The target is a single-stranded DNA-binding protein from Candidatus Cloacimonadota, and the sequence shown may be just one domain of it.

Target sequence: MSLRTPSINHVCIAGNIVRDAVVNHVGNNNVAVTTITVAHNQRYRGKDEKWQETVAFIDVEVWGALAERAEDFYKKGVPVIVEGNLKSNSWKDKEGKSHSKLLVRADRVHVLSYPEKKEEEKE

The site lies mostly on strands, which supply the target's Ile17, Thr37, Ala39, Tyr44, Glu53, Thr54, Val55, Phe57, Asp59, Gly77 and Lys101, while loops add Val18, Arg19 and Lys76. The binder is a 92-residue minibinder that meets this surface with its own strands.

Starting binder sequence: GEDKLEKINDNMWSFQYGGVEFNFFLVNKDKLALYVALKGDHEAMIFDLRKEGDEVIEEILKSVKEVIKEYGDEEALLAKVKEKAREILDAQ

Predicted structure:
């Protein structure tokens, strides 16, 4: 009579990268990993029937070859579509208290192009 | 170059000072978001631009102060935040 719980976990979000990604390499195989944060704007209608807006800052963990593209492509302001699944990172603080945080583990990061009209970006 | 307010796109500005990165996002004409990143940690906050400009700046400084209170040199950092926030708000 009991059925196994389905293994469904999929996220697809769009937004702008908040800051330039920093890539680290971990483990014996020197696998690339980075975390990017995506600012996702939402519109919704409030109780008074007026449109309201908010922004969600969503952390995205990226691994492997996808992460190695970070220094070229995952720059602040860049629009992206991220596909992946939710995961939970857990840790204990120095007082022994448990914490957890939800983030997206990326399967894909689609970098959306900017118009190529201004190419002399120097400080 | 350092601590210069950089416009990333029509709705986003960034500056860094003292190892802290501040990224401003104009969500719409009435709402500004600020993402503060330091030492592998970050905080985000949202401000109502329908308020009077000096009041908005005071709210930004109060919120940033809570985020940075454990990272010394608070006074200089807040002065920079005030300057850049005013620059953004005055352009709106």
């Amino acid at each position: 009579m009991s059925l196994r719980t389905p293994s469904i976990n999929h996220v697809c979000i769009a937004g702008n990268i908040v800051r330039d990604a920093v890539v680290n390499h971990v483990g014996n195989n020197n696998v690339a990993v980075t975390t990017i944060t995506v600012a996702h704007n939402q519109r919704y209608r409030g109780k008074d029937e007026k449109w309201q807006e908010t922004v969600a800052f969503i952390d995205v963990e990226v691994w492997g070859a996808l992460a190695e593209r970070a220094e070229d492509f995952y720059k602040k302001g860049v629009p992206v579509i991220v596909e992946g699944n939710l995961k939970s990172n857990s840790w204990k603080d120095k007082e022994g208290k448990s914490h957890s945080k939800l983030l997206v583990r990326a399967d894909r990061v689609h970098v959306l192009s900017y118009p190529e009209k201004k190419e002399e970006e120097k400080e | 170059g350092e601590d210069k307010l950089e416009k990333i796109n029509d709705n986003m500005w960034s500056f860094q000072y003292g190892g802290v990165e501040f990224n401003f996002f104009l969500v719409n004409k009435d709402k500004l978001a600020l993402y503060v990143a330091l030492k592998g940690d970050h905080e985000a906050m949202i401000f109502d631009l329908r308020k009077e400009g000096d009041e908005v700046i005071e709210e930004i400084l109060k919120s940033v102060k809570e985020v940075i209170k454990e990272y010394g040199d608070e006074e200089a950092l807040l002065a920079k935040v005030k300057e850049k926030a005013r620059e953004i708000l005055d352009a709106q």

All structures and binding effects here are predicted by computation, and none is measured in a laboratory. Each design edits the template, meaning the best binder so far, and is compared with it. The starting binder is the first template.

## Design 1: E2D

Carrying E2D, the binder is predicted to bind like the template. Its loop residue 2 makes no steady target contact as either Glu or Asp, and the shorter side chain keeps the same charge. Elsewhere, binder Met12 slips away from target Gly77 at no evident cost. The template stays.

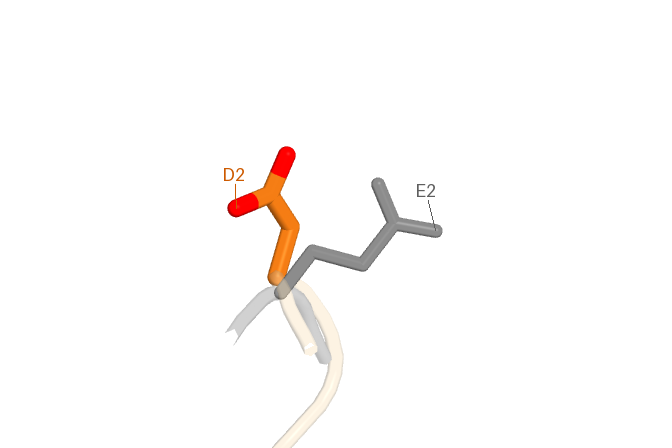
E2D, with no target residue near enough to draw; close-ups show the old side chain in gray, the new one in orange and any target residues in blue. Each close-up shows one of several predicted models, with close polar atoms joined by dashes; a bond that most other predictions lack is treated as absent in the text.

## Design 2: S14Y, E21W, A37F

Introducing S14Y, E21W and A37F is predicted to lower binding sharply. In the template, Ser14 on strand 2 hydrogen-bonds to target Lys76, Glu21 on strand 3 forms salt bridges with target Arg19 and Lys76, and Ala37 on strand 4 rests against that arginine. The variant has no reliable placement. Three aromatic rings may crowd this basic patch while removing its acidic partner, but no edit can be singled out.

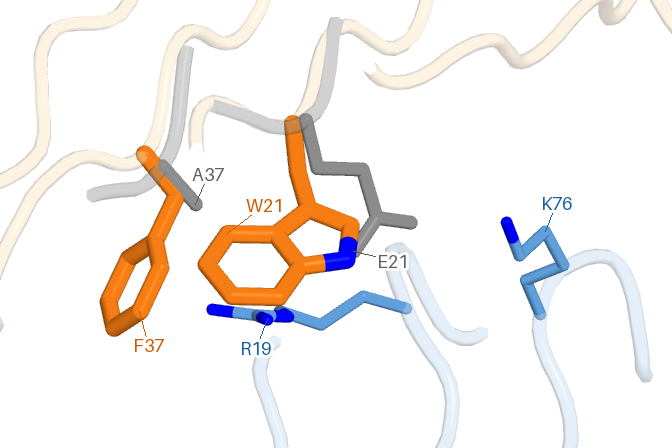
E21W and A37F near target Arg19 and Lys76, with the variant laid onto the template's pose.

## Design 3: V27Q, A33E, Y35W

The predicted affinity of the V27Q, A33E, Y35W variant comes out far behind the template's. Binder Val27 originally touches target Val55, and binder Ala33 touches target Phe57. Binder Tyr35 lies against the target's Val18, Thr37 and Phe57, hydrogen-bonding to the threonine. The new pose is uncertain. Polar groups beside nonpolar residues, or the larger tryptophan, could be responsible.

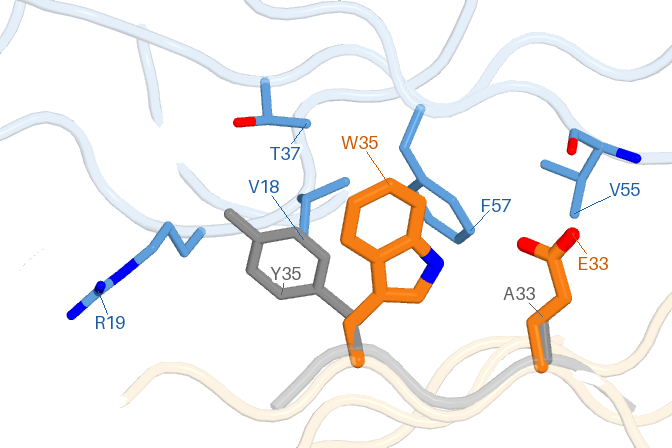
Y35W and A33E near target Val18, Thr37, Val55 and Phe57, with the variant laid onto the template's pose.

## Design 4: K31Y

K31Y is likely, by the prediction, to be detrimental to binding. Binder Lys31, on strand 4, lies along target Glu53 and hydrogen-bonds to its backbone. With tyrosine there, the complex cannot be modelled with confidence. A flexible, positive side chain plausibly suits this acidic spot better than a stiff, neutral ring.

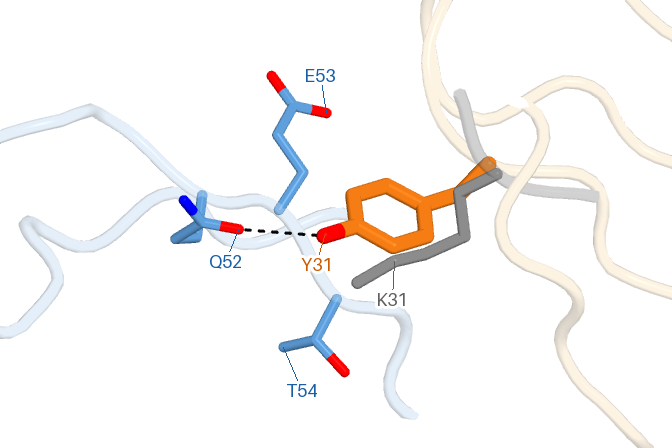
K31Y beside target Gln52, Glu53 and Thr54.

## Design 5: K4E, F22M, V56I

Together, K4E, F22M and V56I seem to diminish predicted affinity greatly, leaving no dependable pose. The binder's Lys4 in a loop, Phe22 on strand 3 and Val56 in helix 1 have no steady target contacts to lose, so contacts do not explain the result. A disturbance of the binder's own fold is one possibility.

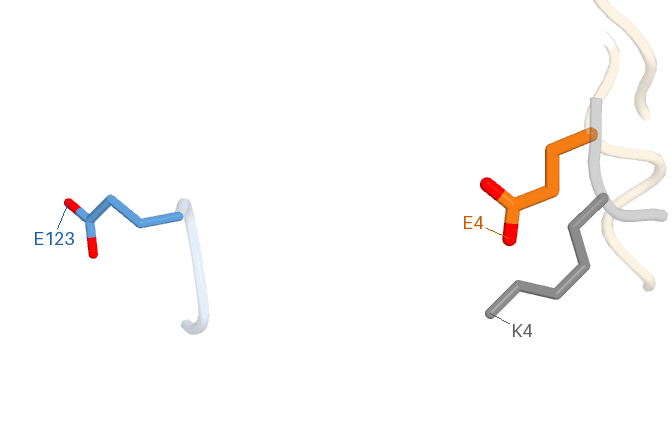
K4E with target Glu123.

## Design 6: V27L

Carrying V27L, the binder is predicted to bind far worse than the template. Its Val27, on strand 3, sits against target Val55, whereas the leucine variant has no trustworthy pose. Both residues are hydrophobic, so shape may be the issue: valine branches close to the backbone, which suits a strand, while leucine carries its bulk farther out.

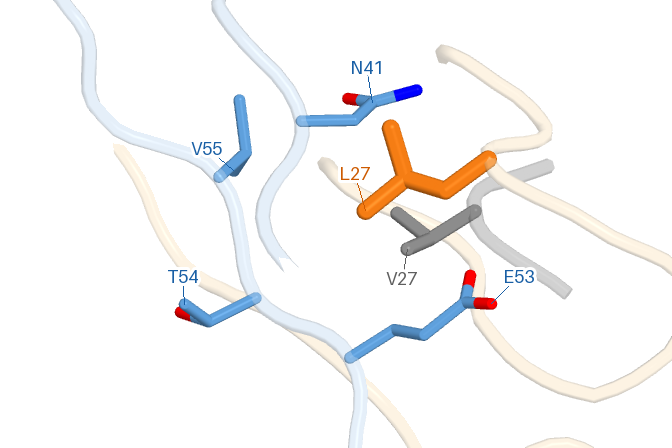
V27L among target Asn41, Glu53, Thr54 and Val55.

## Design 7: N23D, Y35H, H42N

Introducing N23D, Y35H and H42N is expected to lower binding. In the template, Asn23 hydrogen-bonds to the backbone of target Val18, Tyr35 covers the patch around target Phe57, and His42 only grazes the target's Thr37, Asp59 and Lys101. Where the variant sits is unclear. Aspartate lacks asparagine's hydrogen-bond donor and histidine is smaller than tyrosine, but the effects cannot be separated. The starting binder is still the template.

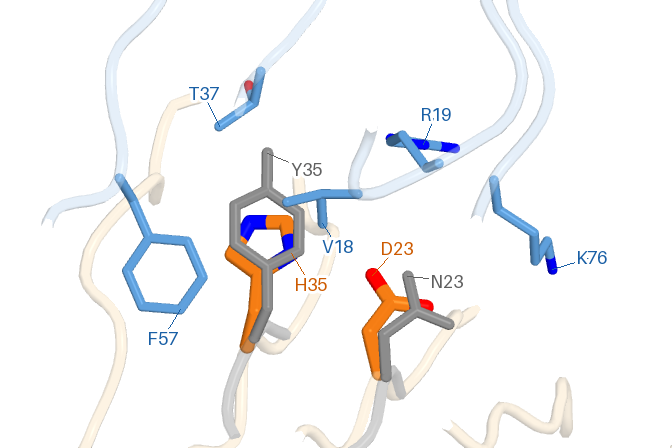
Y35H and N23D near target Val18, Arg19, Thr37 and Phe57, with the variant laid onto the template's pose.

## Design 8: I46Q

The computed affinity of the I46Q variant comes out far ahead of the template's. On binder strand 5, Ile46 offers only nonpolar contact with target Val55. Gln46 lies against target Thr54 and hydrogen-bonds both to it and to the backbone of Val55. An amide can donate and accept hydrogen bonds, so it probably satisfies polar groups on this target strand that isoleucine cannot. This design becomes the template.

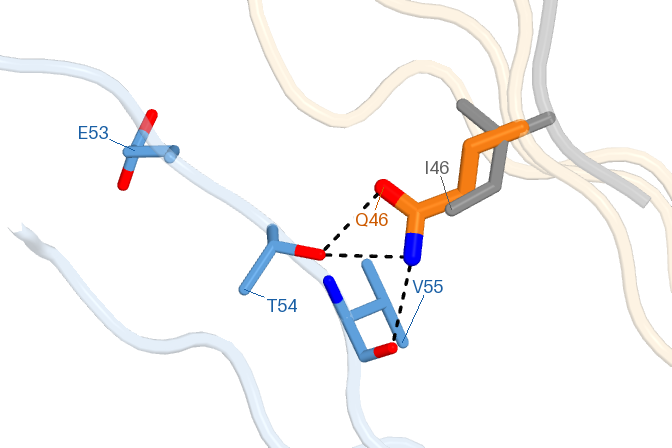
I46Q beside target Glu53, Thr54 and Val55.

## Design 9: V27I, N28S, A44S

The combination of V27I, N28S and A44S is likely to be beneficial for predicted binding. Binder Ile27 meets target Glu53, Thr54 and Val55, as valine does in the current template, and keeps the branch near the backbone. Binder Ser28 touches target Glu53 without asparagine's hydrogen bond, and Ser44, like alanine, touches target Phe57. The binder also gains contact from Tyr35 to target Arg19 and from Gln46 to target Val55. The fit may be snugger, though no single edit can take the credit. All three enter the template.

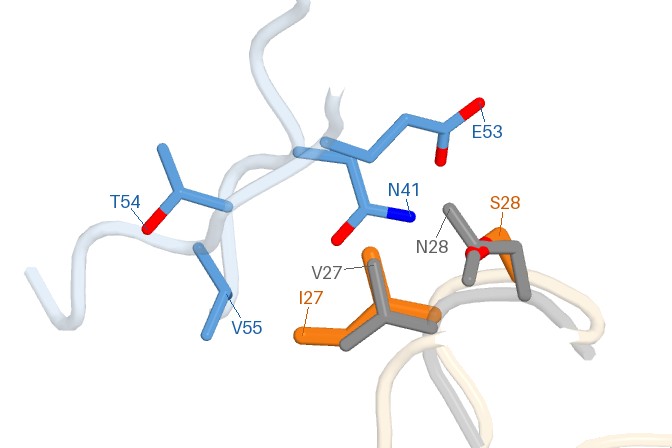
V27I and N28S near target Asn41, Glu53, Thr54 and Val55.

## Design 10: E70G

E70G seems to leave predicted affinity intact. This binder loop position has no steady target contact before or after, and the loop apparently tolerates losing a charge and gaining flexibility. The edit is not kept.

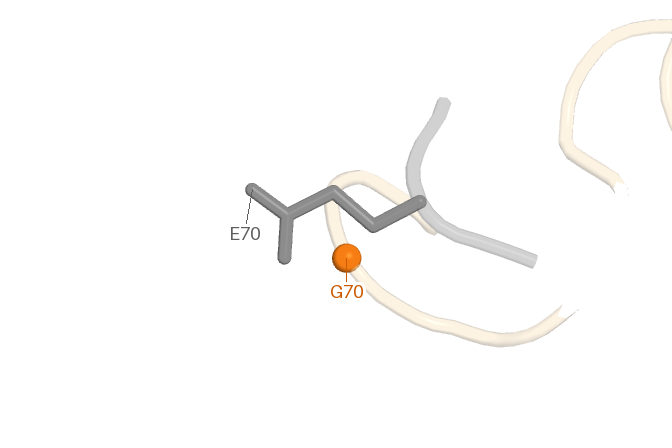
E70G, with no target residue close enough to draw.

## Design 11: E2N, N23S, Y35N

Carrying E2N, N23S and Y35N, the binder is predicted to bind better than the template. Its residue 2 stays off the target. Binder Ser23 gives up the hydrogen bond to the backbone of target Val18 and only brushes that residue and Arg19. Binder Asn35 loses tyrosine's contact with target Thr37, stays against Val18 and Phe57, and now hydrogen-bonds to Arg19.

Around these edits, binder Glu6 gains a salt bridge to target Lys76, Met12 reaches target Gly77, and His42 settles against target Asp59. Binder Glu21 loses its salt bridge to target Arg19, and Gln46 loses some contact with target Val55. Smaller side chains may let the sheet seat differently, but the gain belongs to the set, which becomes the template.

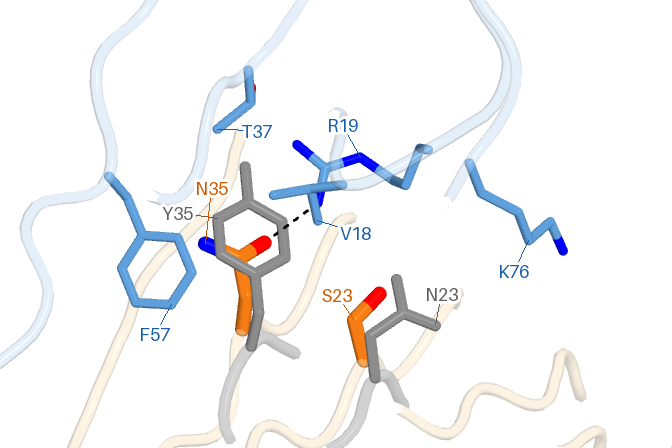
Y35N and N23S near target Val18, Arg19, Thr37, Phe57 and Lys76.

## Design 12: S44Y

Introducing S44Y is predicted to lower binding steeply. Binder Ser44 fits against target Phe57, while tyrosine contacts target Val55 instead. Binder Gln46, nearby on strand 5, loses its hydrogen bonds to target Thr54 and the Val55 backbone. The ring probably takes up room that the glutamine needs to reach its partners.

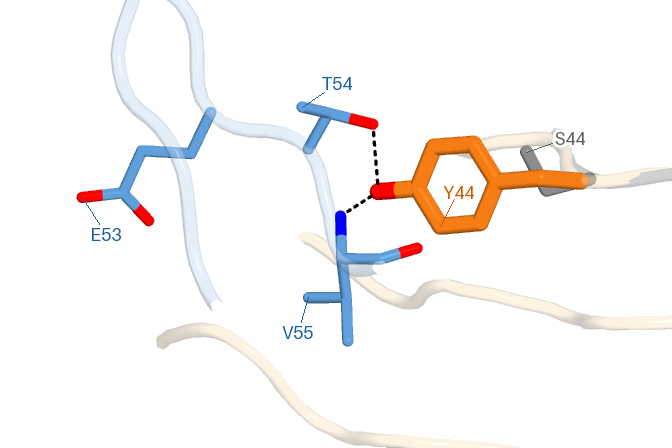
S44Y near target Glu53, Thr54 and Val55, with the old binder laid onto the new pose.

## Design 13: E21F, N35D, S44A

The modelled affinity of the E21F, N35D, S44A variant comes out far behind the template's. Binder Phe21 still touches target Arg19 but cannot keep the salt bridge to Lys76. Binder Asp35 turns the hydrogen bond with Arg19 into a salt bridge and stays by target Val18, but leaves Phe57. Binder Ala44 keeps serine's contact with target Phe57, while Met12 loses target Val18. The new charge pair apparently does not make up for these losses, though their separate costs are unknown.

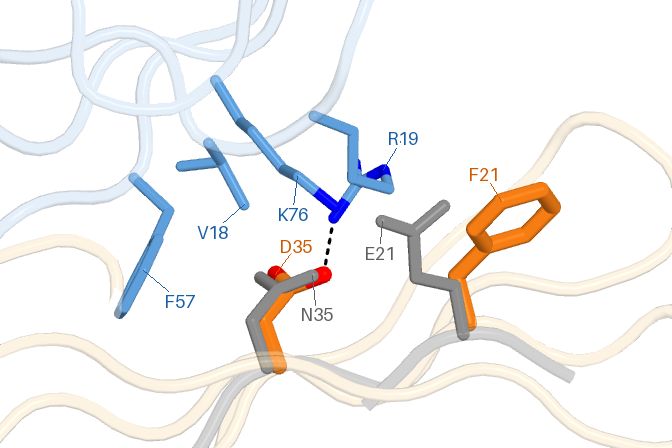
N35D and E21F near target Val18, Arg19, Phe57 and Lys76.

## Design 14: S28N

S28N is likely to be neutral for binding in the model. Going back to asparagine at binder position 28 replaces simple contact with target Glu53 by a hydrogen bond. That bond may be worth little because water competes for the same groups. The tie also hints that N28S was not the main source of the gain in design 9. The template keeps Ser28.

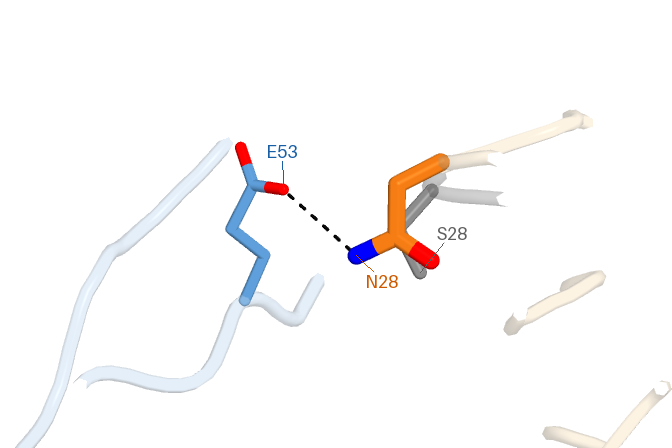
S28N beside target Glu53.

## Design 15: M12I, E21S, S23A

M12I, E21S and S23A together seem to diminish predicted affinity severely. In the template, Met12 on strand 2 lies across target Val18 and Gly77, Glu21 touches target Arg19 and pairs with Lys76, and Ser23 is only marginally involved. No convincing pose emerges for the variant. Losing methionine's reach or glutamate's charge could explain this, but neither is tested alone.

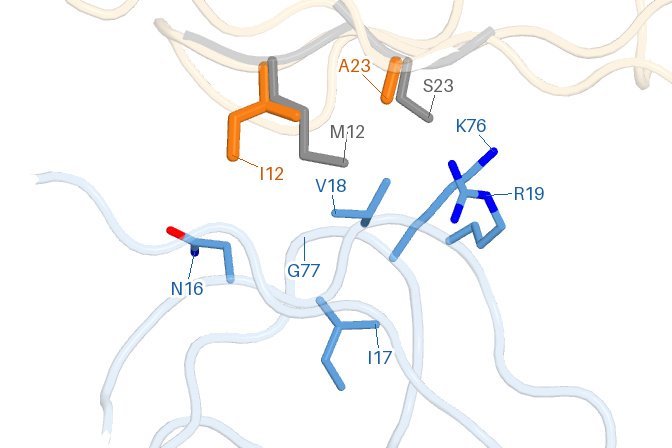
M12I and S23A near target Val18, Arg19, Lys76 and Gly77.

## Design 16: E6Q, I8Q, I27H

Carrying E6Q, I8Q and I27H, the binder is expected to bind far worse than the template. On its strand 1, Gln6 reduces the salt bridge with target Lys76 to a hydrogen bond, and Gln8 keeps isoleucine's contact with that lysine while adding Gly77. Binder His27 touches the same target residues as isoleucine: Glu53, Thr54 and Val55. However, binder Phe25 moves from target Val18 and Phe57 toward Asn41 and Val55, and binder Gln46 loses its bond to the Val55 backbone. The edits appear jointly to unseat the hydrophobic center.

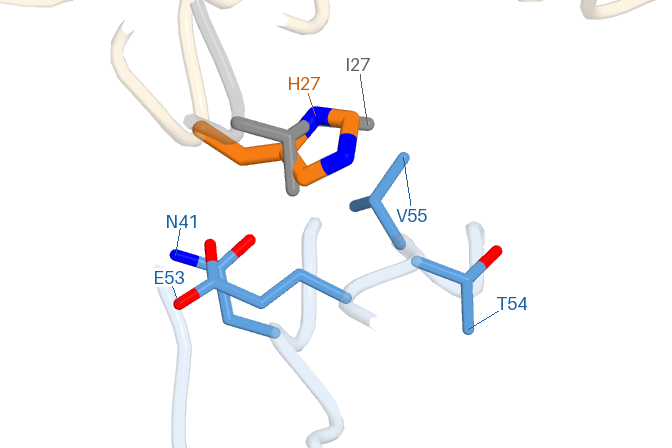
I27H among target Asn41, Glu53, Thr54 and Val55.

## Design 17: H42D

Introducing H42D is predicted to lower binding substantially. Binder His42, on strand 5, rests against target Asp59 and hydrogen-bonds to it. Aspartate gains a salt bridge to target Lys101 but puts a negative charge close to Asp59. That repulsion and the lost hydrogen bond probably outweigh the new pairing. The template stays.

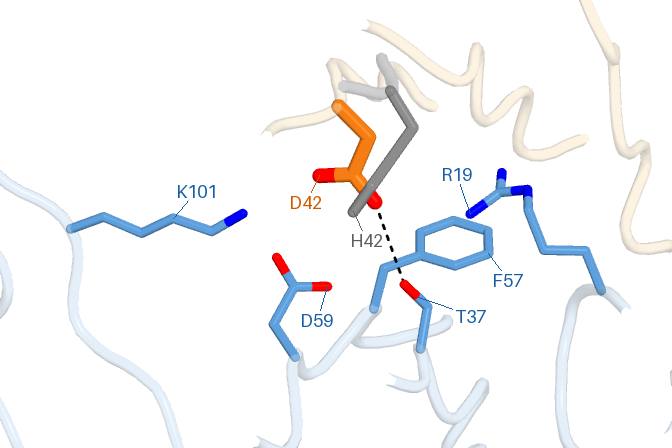
H42D near target Thr37, Phe57, Asp59 and Lys101.

## The resulting binder

Design 11 is the best overall, carrying E2N, N23S, V27I, N28S, Y35N, A44S and I46Q. It is predicted to bind far better than the starting binder, and its interface is modelled with confidence.

Final binder sequence: GNDKLEKINDNMWSFQYGGVEFSFFLISKDKLALNVALKGDHESMQFDLRKEGDEVIEEILKSVKEVIKEYGDEEALLAKVKEKAREILDAQ

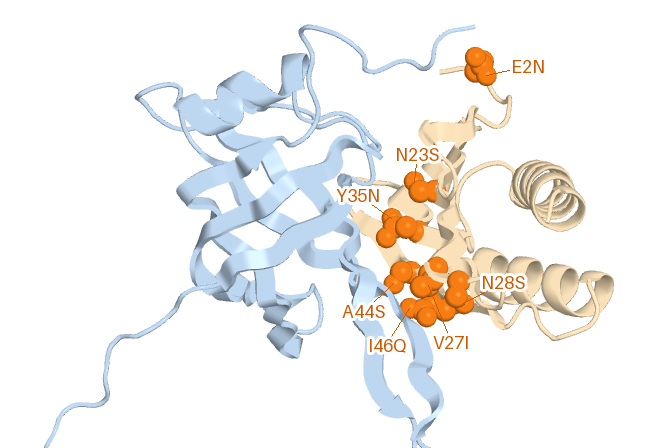
The final complex, with the target in pale blue, the binder in pale orange and the side chains that differ from the start as orange spheres.

## What this target wants

The predictions favor a hydrophobic center bordered by well-matched polar groups. Binder Phe25 covers target Val18, Ala39 and Phe57, helped by Met12 at Val18 and the small Ala33 and Ser44 at Phe57. Along the target's Glu53 to Val55, they favor glutamine at binder position 46, the clearest single gain, with isoleucine or valine at 27 and lysine at 31. Serine and asparagine serve equally at 28.

At the basic patch, the favored binder pairs Glu6, Glu21 and Ser14 with target Lys76, and Asn35 with target Arg19, although these positions are edited only in groups. On the other side, binder His42 donates a likely useful hydrogen bond to target Asp59, leaving binder Asp41 to pair with target Lys101.

The predictions argue against leucine at binder position 27, tyrosine at 31 or 44, and aspartate at 42. They also caution against removing the acids that face target Lys76, and against judging an edit by a new salt bridge without checking what it displaces or repels.